Side-chain replacements in a nanobody modelled against an aldehyde-activating protein

The nanobody covers a surface of strands and loops on an aldehyde-activating protein from a Pseudomonadota bacterium. Aliphatic side chains, a phenylalanine and several methionines make much of it nonpolar, and it also takes in a polar loop and the C-terminal tail.

Target sequence: MSMSYQGGCACGAIRYEISAEPLASVDCYCRDCQKESGTGHESHMVFPHAAVKLIGRGKGWEMTADSGNKKTRFFCSTCGSPVYMTFGMMPDMFAIRAASLDDPSRYNPQVITYKKRAHAWAQLNPNVPAFDEMPLR

Starting nanobody: QVQLQESGGGLVQAGGSLRLSCAASGSTSSIHNYGWYRQAPGKQRELVAVIGKSYTYYADSVKGRFTISRDNAKNTVYLQMDSLRPEDTAVYYCNALVFGHDFLGYWGQGTQVTVSS

Predicted starting complex, target first:
Amino acid sequence: MSMSYQGGCACGAIRYEISAEPLASVDCYCRDCQKESGTGHESHMVFPHAAVKLIGRGKGWEMTADSGNKKTRFFCSTCGSPVYMTFGMMPDMFAIRAASLDDPSRYNPQVITYKKRAHAWAQLNPNVPAFDEMPLR
Amino acid sequence: QVQLQESGGGLVQAGGSLRLSCAASGSTSSIHNYGWYRQAPGKQRELVAVIGKSYTYYADSVKGRFTISRDNAKNTVYLQMDSLRPEDTAVYYCNALVFGHDFLGYWGQGTQVTVSS
């Protein structure tokens, strides 16, 4: 029996409990992900939205990706922590920032995207498949 | 660059079984997961099942009745649907997803499943 994934923002105003394994685990080095995380990449896990119990609500910032997909990034309005994001064209999916987990050691990236945007100071795990952009490009 | 073609839909009596197939072609090596979704008339599309390289997921409404599987040699994803009920009536869509800073999604055209009482 697998344990649920639990986490939230730094101050505790946002908490989640997720009763499924992740559908994807991604380290993305695109510039949008860098700016949003505040460091050289962003690590996220995607889950079925139906498996998520969420307490509290983040403040959202919606953008339209180059693909035309709308995605909304949610951060805690009290402490500023980025916590989760949702996808307008795929509302069945819910993504969390790996750093928001109570136990971040459970995060294991499956793929690295936008490797060509990585800065010289980034150290990428050579055992994880890496793509210069999205994998199908 | 990914094409998906569903087959196996049809009319079946309640309690019966169907097996849906989804043949994938093109640049399939980077697909994170394949899924089956369904949409009944007048309702929102809902997730039914997902299969990745090492995991499966099922919506609560189909757990124990539906099984998703994949034959890598044939590049085909299946949905075995047992103990069918009238509320399972819908168009079933195969989907393939690649995740990065957002996602790329590929969809089949759908196959109709009708469960008569």

Residues are numbered sequentially along each chain, without an antibody numbering scheme. At the start, the binder's third complementarity-determining region (CDR3) reaches from target Ala24, Val46, Phe87 and Met90 to the polar Ser67 and Asn69 and the tail around Met134. CDR1 also meets the tail, while CDR2 covers target Ala20, Leu23 and Pro48.

Nothing here is measured in a laboratory: structures and outcomes alike are computed. Each variant is made from, and compared with, the best design so far, called the working design.

(1) Relative to the working design, the combination of S30G, Y55R, Y57S and D102E seems, as modelled, to strongly disfavor complex formation. In the starting binder, Ser30 and Tyr55 hydrogen-bond to the backbones of target Pro135 and Leu23, Tyr57 rests on target Ala20 and Pro48, and Asp102 bonds to target Ser67. The variant cannot be placed reliably. Disturbing all three binding loops may be too much, but no single replacement can be blamed.

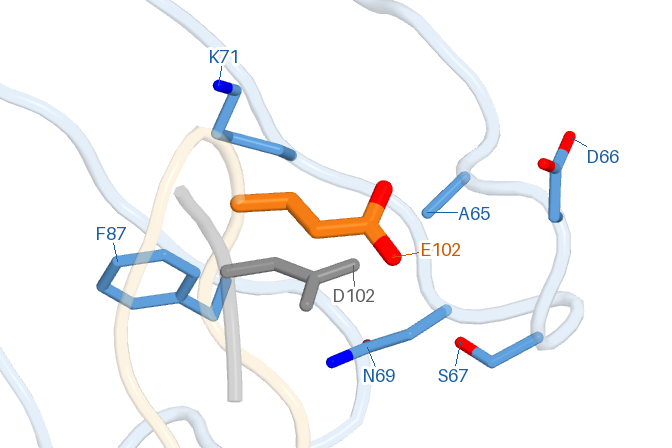
D102E is shown near target Ser67, Asn69 and Lys71, with the old side chain gray, the new one orange and target residues blue. Dashes in these pictures mark polar contacts in a single prediction; the description keeps to bonds found in a majority of the models.

(2) In the computational screen, I31V, Y55F, F99V and D102T together are predicted to weaken binding greatly. Binder Ile31 only grazes target Leu136 beforehand, whereas Phe99 lies against target Ala24 and Val46. Position 55 loses its hydroxyl, and position 102 loses the carboxylate near target Ser67. These polar losses may matter, although no dependable structure emerges to show it.

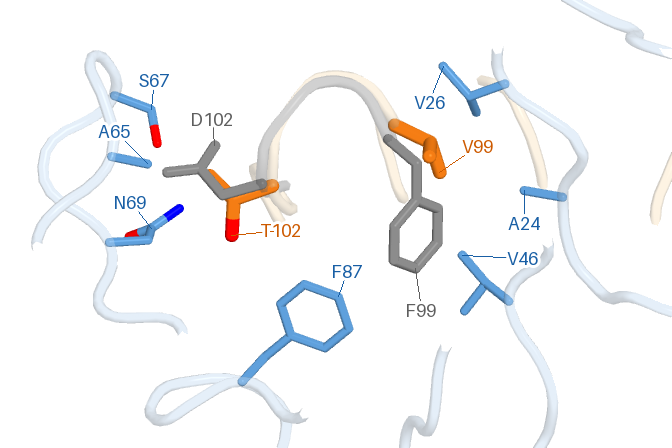
F99V and D102T are shown with target Ala24, Val26, Val46, Ser67 and Asn69.

(3) F99S with D102K makes predicted binding much weaker. Serine offers little to the nonpolar target surface under binder Phe99, and lysine puts a long cation where a short hydrogen-bond acceptor meets target Ser67. Either change could be responsible, and the variant's position on the target is uncertain.

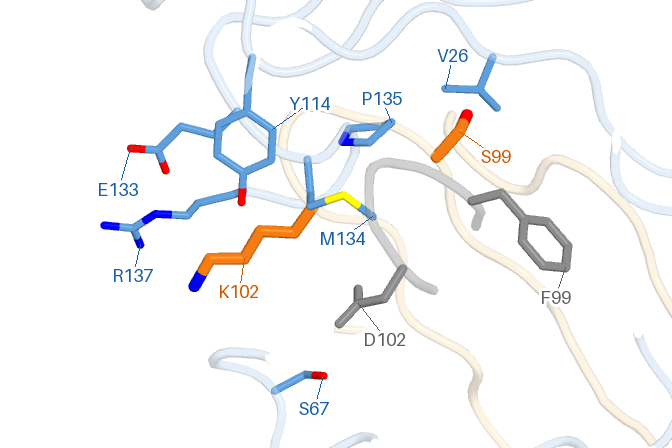
D102K and F99S, with the variant laid onto the earlier design's pose, are shown with target Val26, Ser67, Met134 and Arg137.

(4) The grip of the Y55E and G100R variant on the target is expected to loosen sharply. Binder Gly100 makes a backbone hydrogen bond to target His44, an approach that may leave no room for arginine, while glutamate puts a charge in place of the ring on target Leu23. No trustworthy complex is available to test either inference, and the starting nanobody remains the working design.

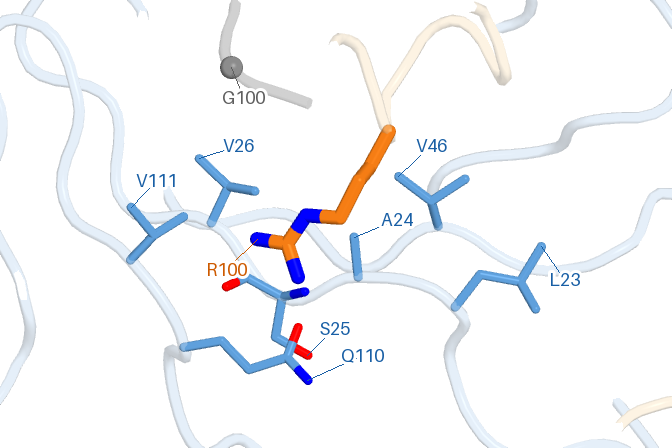
G100R, with the variant laid onto the earlier design's pose, is shown with target Ala24, Val26, Val46 and Val111.

(5) Compared with the working design, H32N with F103M appears to disfavor formation of the modelled complex. In CDR1, His32 touches target Ala24 and Val111, but asparagine finds no lasting partner here. In CDR3, Met103 keeps the phenylalanine's contacts with target Phe87 and Met90 and exchanges Asn69 for Met93. Binder Asp102 also gains target Met134. The lost contacts may outweigh the new ones in this setting, and the pair is discarded.

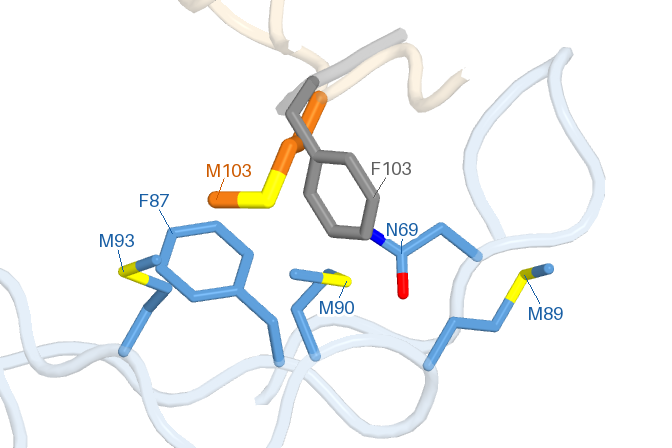
F103M is shown with target Asn69, Phe87, Met90 and Met93.

(6) The screen predicts that G52S with L104I strengthens binding. Neither glycine nor serine at CDR2 position 52 holds a steady contact. Binder Ile104 retains the leucine's contact with target Met134 and adds Leu136, and binder His101 gains a hydrogen bond to target Lys71. Fuller nonpolar cover of the tail may help, though the two replacements are not tested separately. Both enter the working design.

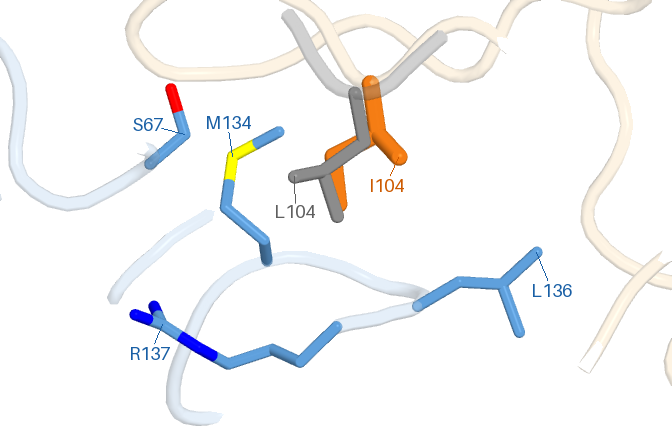
L104I is shown with target Ser67, Met134, Leu136 and Arg137.

(7) V98E with F103V makes computed binding stronger. Binder Glu98 keeps the valine's contacts with target Pro135 and Leu136, adds Met134 and hydrogen-bonds to the Leu136 backbone, which a valine side chain cannot do. Binder Val103 preserves a backbone bond to target Asn69 and packing against Phe87 and Met90, trading Met89 for Val46 and Met93. A smaller side chain may seat the loop better among these nonpolar residues, even though binder Tyr37 and Leu97 leave target Met90. Both replacements are carried forward.

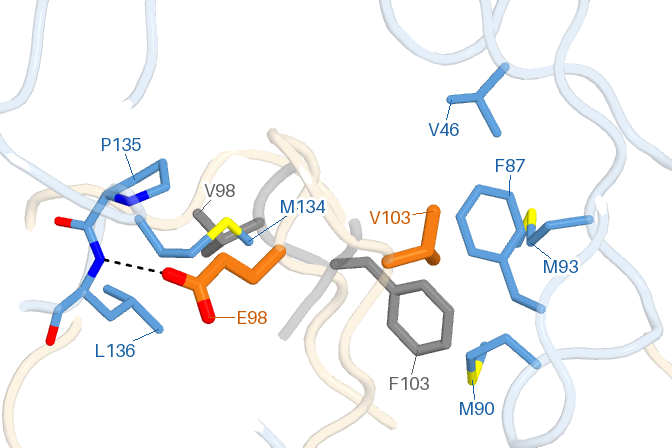
F103V and V98E are shown with target Val46, Phe87, Met90, Met93, Met134 and Leu136.

(8) The modelled grip of the F99V and I104L variant tightens. By now binder Phe99 touches target Leu23, Ala24, Val46 and Met93, of which valine keeps only Ala24. The restored binder Leu104 stays on target Ser67 and exchanges Met134 for Asn69 and Met89. Elsewhere, binder Asn33 gains packing and a hydrogen bond at target Leu23, and binder Tyr37 returns to target Met90. The benefit may therefore come from the way neighboring residues settle. Both replacements are kept.

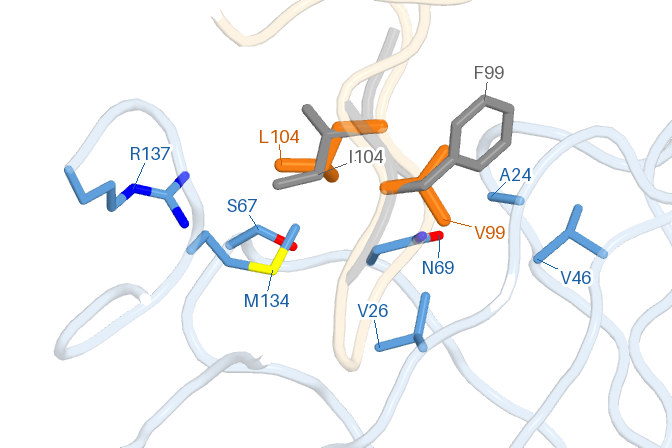
F99V and I104L are shown with target Ala24, Val46, Ser67, Asn69 and Met134.

(9) Relative to the working design, H32N, N33S, Y55G and G100S together are predicted to favor complex formation. Binder Ser100 retains the backbone bond to target His44 and adds contacts with Thr113 and Met134. Binder Asn32 reaches target Ala24, whereas the histidine at this stage has no steady partner. Binder Ser33 only brushes target Leu23, and removing Tyr55 gives up its contacts with target Ala20, Glu21 and Leu23. In exchange, binder Ser52 meets target Leu23 and binder Ser54 bonds to the backbone of target Pro22, suggesting that CDR2 resettles around its small residues. All four replacements join the working design.

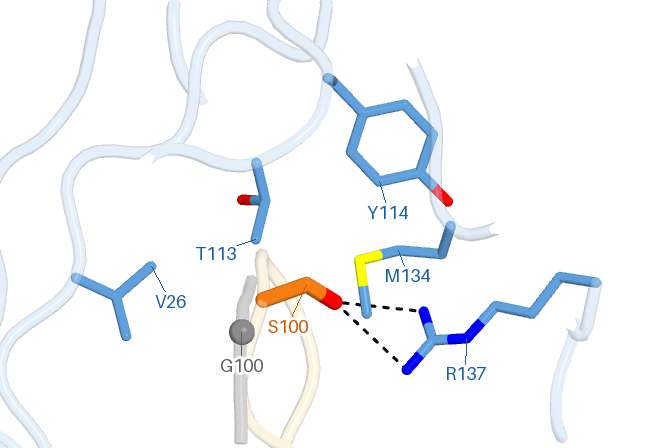
G100S is shown with target Val26, Thr113, Tyr114 and Met134.

(10) In the screen, S100T with V103W is predicted to weaken binding severely. Binder Thr100 keeps target Met134 but loses Thr113 and the backbone bond to His44. Binder Trp103 still touches target Phe87, yet leaves Met90, Met93 and the backbone bond to Asn69 for Ala24, Val26, His44 and Val46. The added bulk probably pulls CDR3 off its backbone anchors, a loss that new packing does not repay.

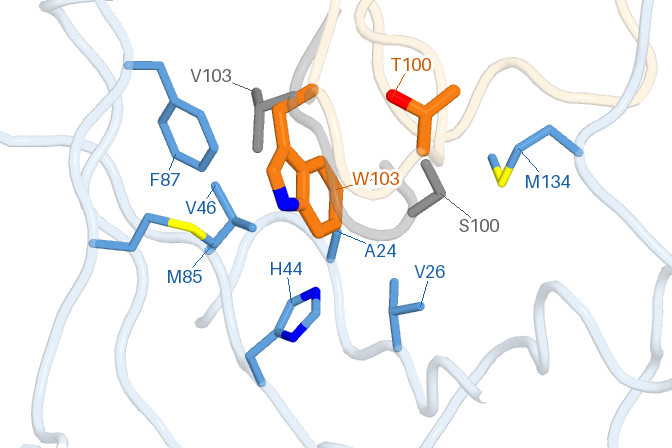
V103W and S100T are shown with target Ala24, His44, Val46, Phe87 and Met134.

(11) Combining Y57E, V99A, D102Y and V103A makes predicted binding far weaker. The alanines trim the binder valines that cover target Ala24, Val26 and Val46 (position 99) and Phe87, Met90 and Met93 (position 103). The binder also loses the ring on target Ala20 and Pro48 and the aspartate bonded to target Ser67 and Asn69. With no credible placement of the variant, these losses cannot be weighed against one another.

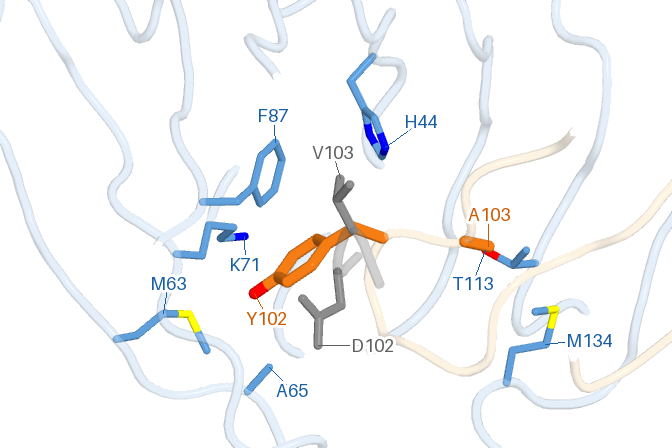
D102Y and V103A are shown with target His44, Ala65, Lys71 and Phe87.

(12) The predicted grip of the V103M and L104I variant neither tightens nor loosens appreciably. Binder Met103 preserves the valine's contacts, including the backbone bond to target Asn69, and adds Val46. Binder Ile104 keeps target Arg137 but leaves Ser67. A flexible nonpolar side chain thus seems tolerable at 103 here, although opposing effects could cancel. The working design is unchanged.

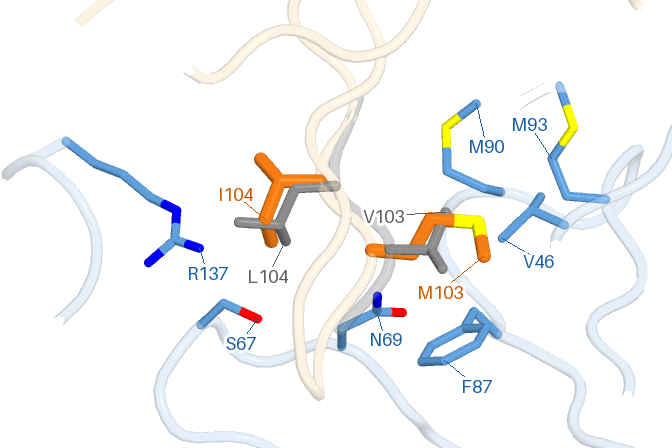
V103M and L104I are shown with target Val46, Ser67, Phe87, Met93 and Arg137.

(13) Against the working design, N32Y with D102E seems in the model to disfavor complex formation markedly. Binder residue 32 moves from target Ala24 to Val111. Binder Glu102 still bonds to target Ser67 and Asn69 and also touches Phe87, while binder Ser54 loses packing on target Pro22 and a bond to Gln110. The larger side chains may shift the loops, but the contacts do not fully explain so large a decline.

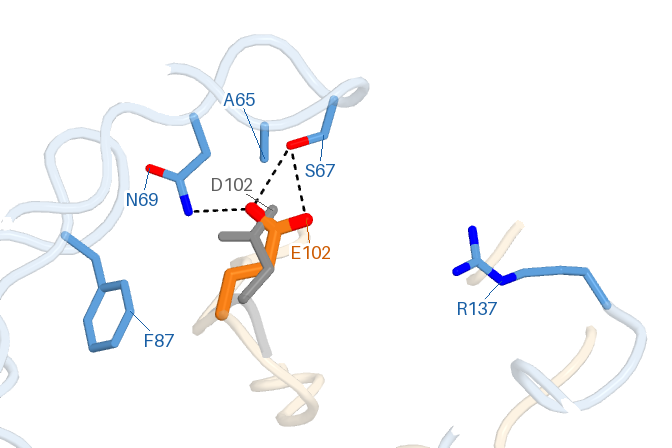
D102E is shown with target Ser67, Asn69, Phe87 and Arg137.

(14) N95D with Y106R is computed to weaken binding greatly. At one end of CDR3, residue 95 scarcely reaches target Met90 in either form. At the other, Tyr106 has no stable contact, and arginine only skims target Leu136 and Arg137. The hydrogen bond to the backbone of target Pro22 passes from binder Ser54 to Ser52. These small changes leave the result unexplained, though new charges could unsettle the base of the loop.

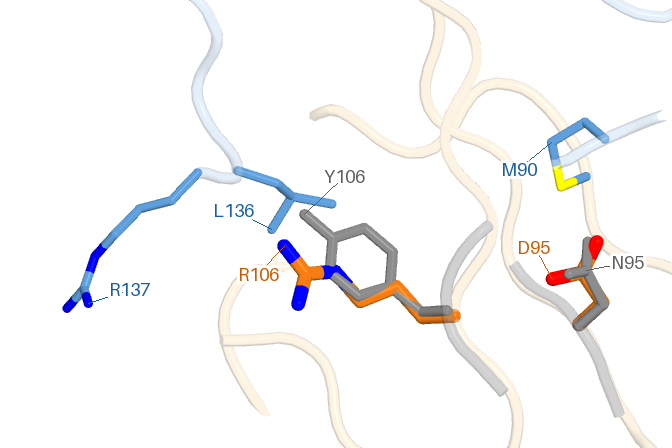
Y106R and N95D are shown with target Met90, Leu136 and Arg137.

(15) V99R with L104P makes modelled binding much weaker. The nanobody sits differently: its residue 99 leaves target Ala24, Val26 and Val46 for Leu136, and its residue 104 leaves target Ser67 and Arg137 for Val46, Phe87, Met90 and Met93. Arginine is poorly suited to the valine's nonpolar site, and proline restricts the backbone, so either could drive the rearrangement.

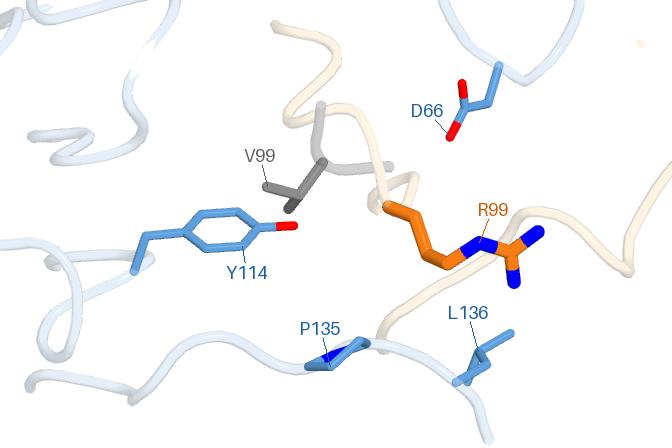
V99R, with the old binder laid onto the new pose, is shown with target Asp66, Tyr114, Pro135 and Leu136.

The best design overall is variant 9, which carries H32N, N33S, G52S, Y55G, V98E, F99V, G100S and F103V. It is predicted to bind far better than the starting nanobody, and its interface is modelled with confidence.

Final nanobody: QVQLQESGGGLVQAGGSLRLSCAASGSTSSINSYGWYRQAPGKQRELVAVISKSGTYYADSVKGRFTISRDNAKNTVYLQMDSLRPEDTAVYYCNALEVSHDVLGYWGQGTQVTVSS

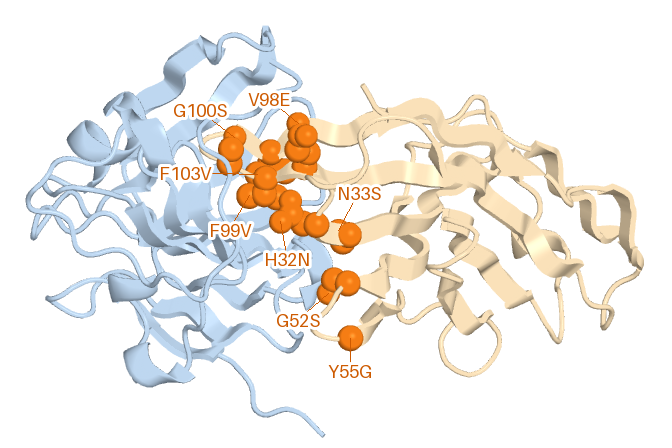
The final complex is shown with the target pale blue, the binder pale orange and the side chains that differ from the start as orange spheres.

The predictions favor an interface carried mainly by CDR3, although every variant combines replacements and the preference at any one position is an inference. Moderately sized nonpolar side chains suit binder positions 99 and 103: valine over target Ala24, Val26 and Val46, and valine or perhaps methionine against target Phe87, Met90 and Met93. A small residue such as serine fits at 100, and binder residues 100, 101 and 103 anchor the loop through backbone bonds to target His44, Lys71 and Asn69. Aspartate is favored at 102, facing target Ser67 and Asn69, since every variant that replaces it fares far worse. Glutamate at 98 complements the tail, forming a salt bridge with target Arg137 in the final model. In CDR2, Ser52, Ser54 and Tyr57 give support at target Leu23, Pro22 and Pro48.

The predictions argue against polar or charged side chains at binder position 99, anything larger than serine at 100, tryptophan or alanine at 103, proline at 104, loss of the ring at 57, and new charges at 95 and 106. They favor side chains that cover the target's nonpolar patches while leaving the backbone hydrogen bonds of CDR3 in place.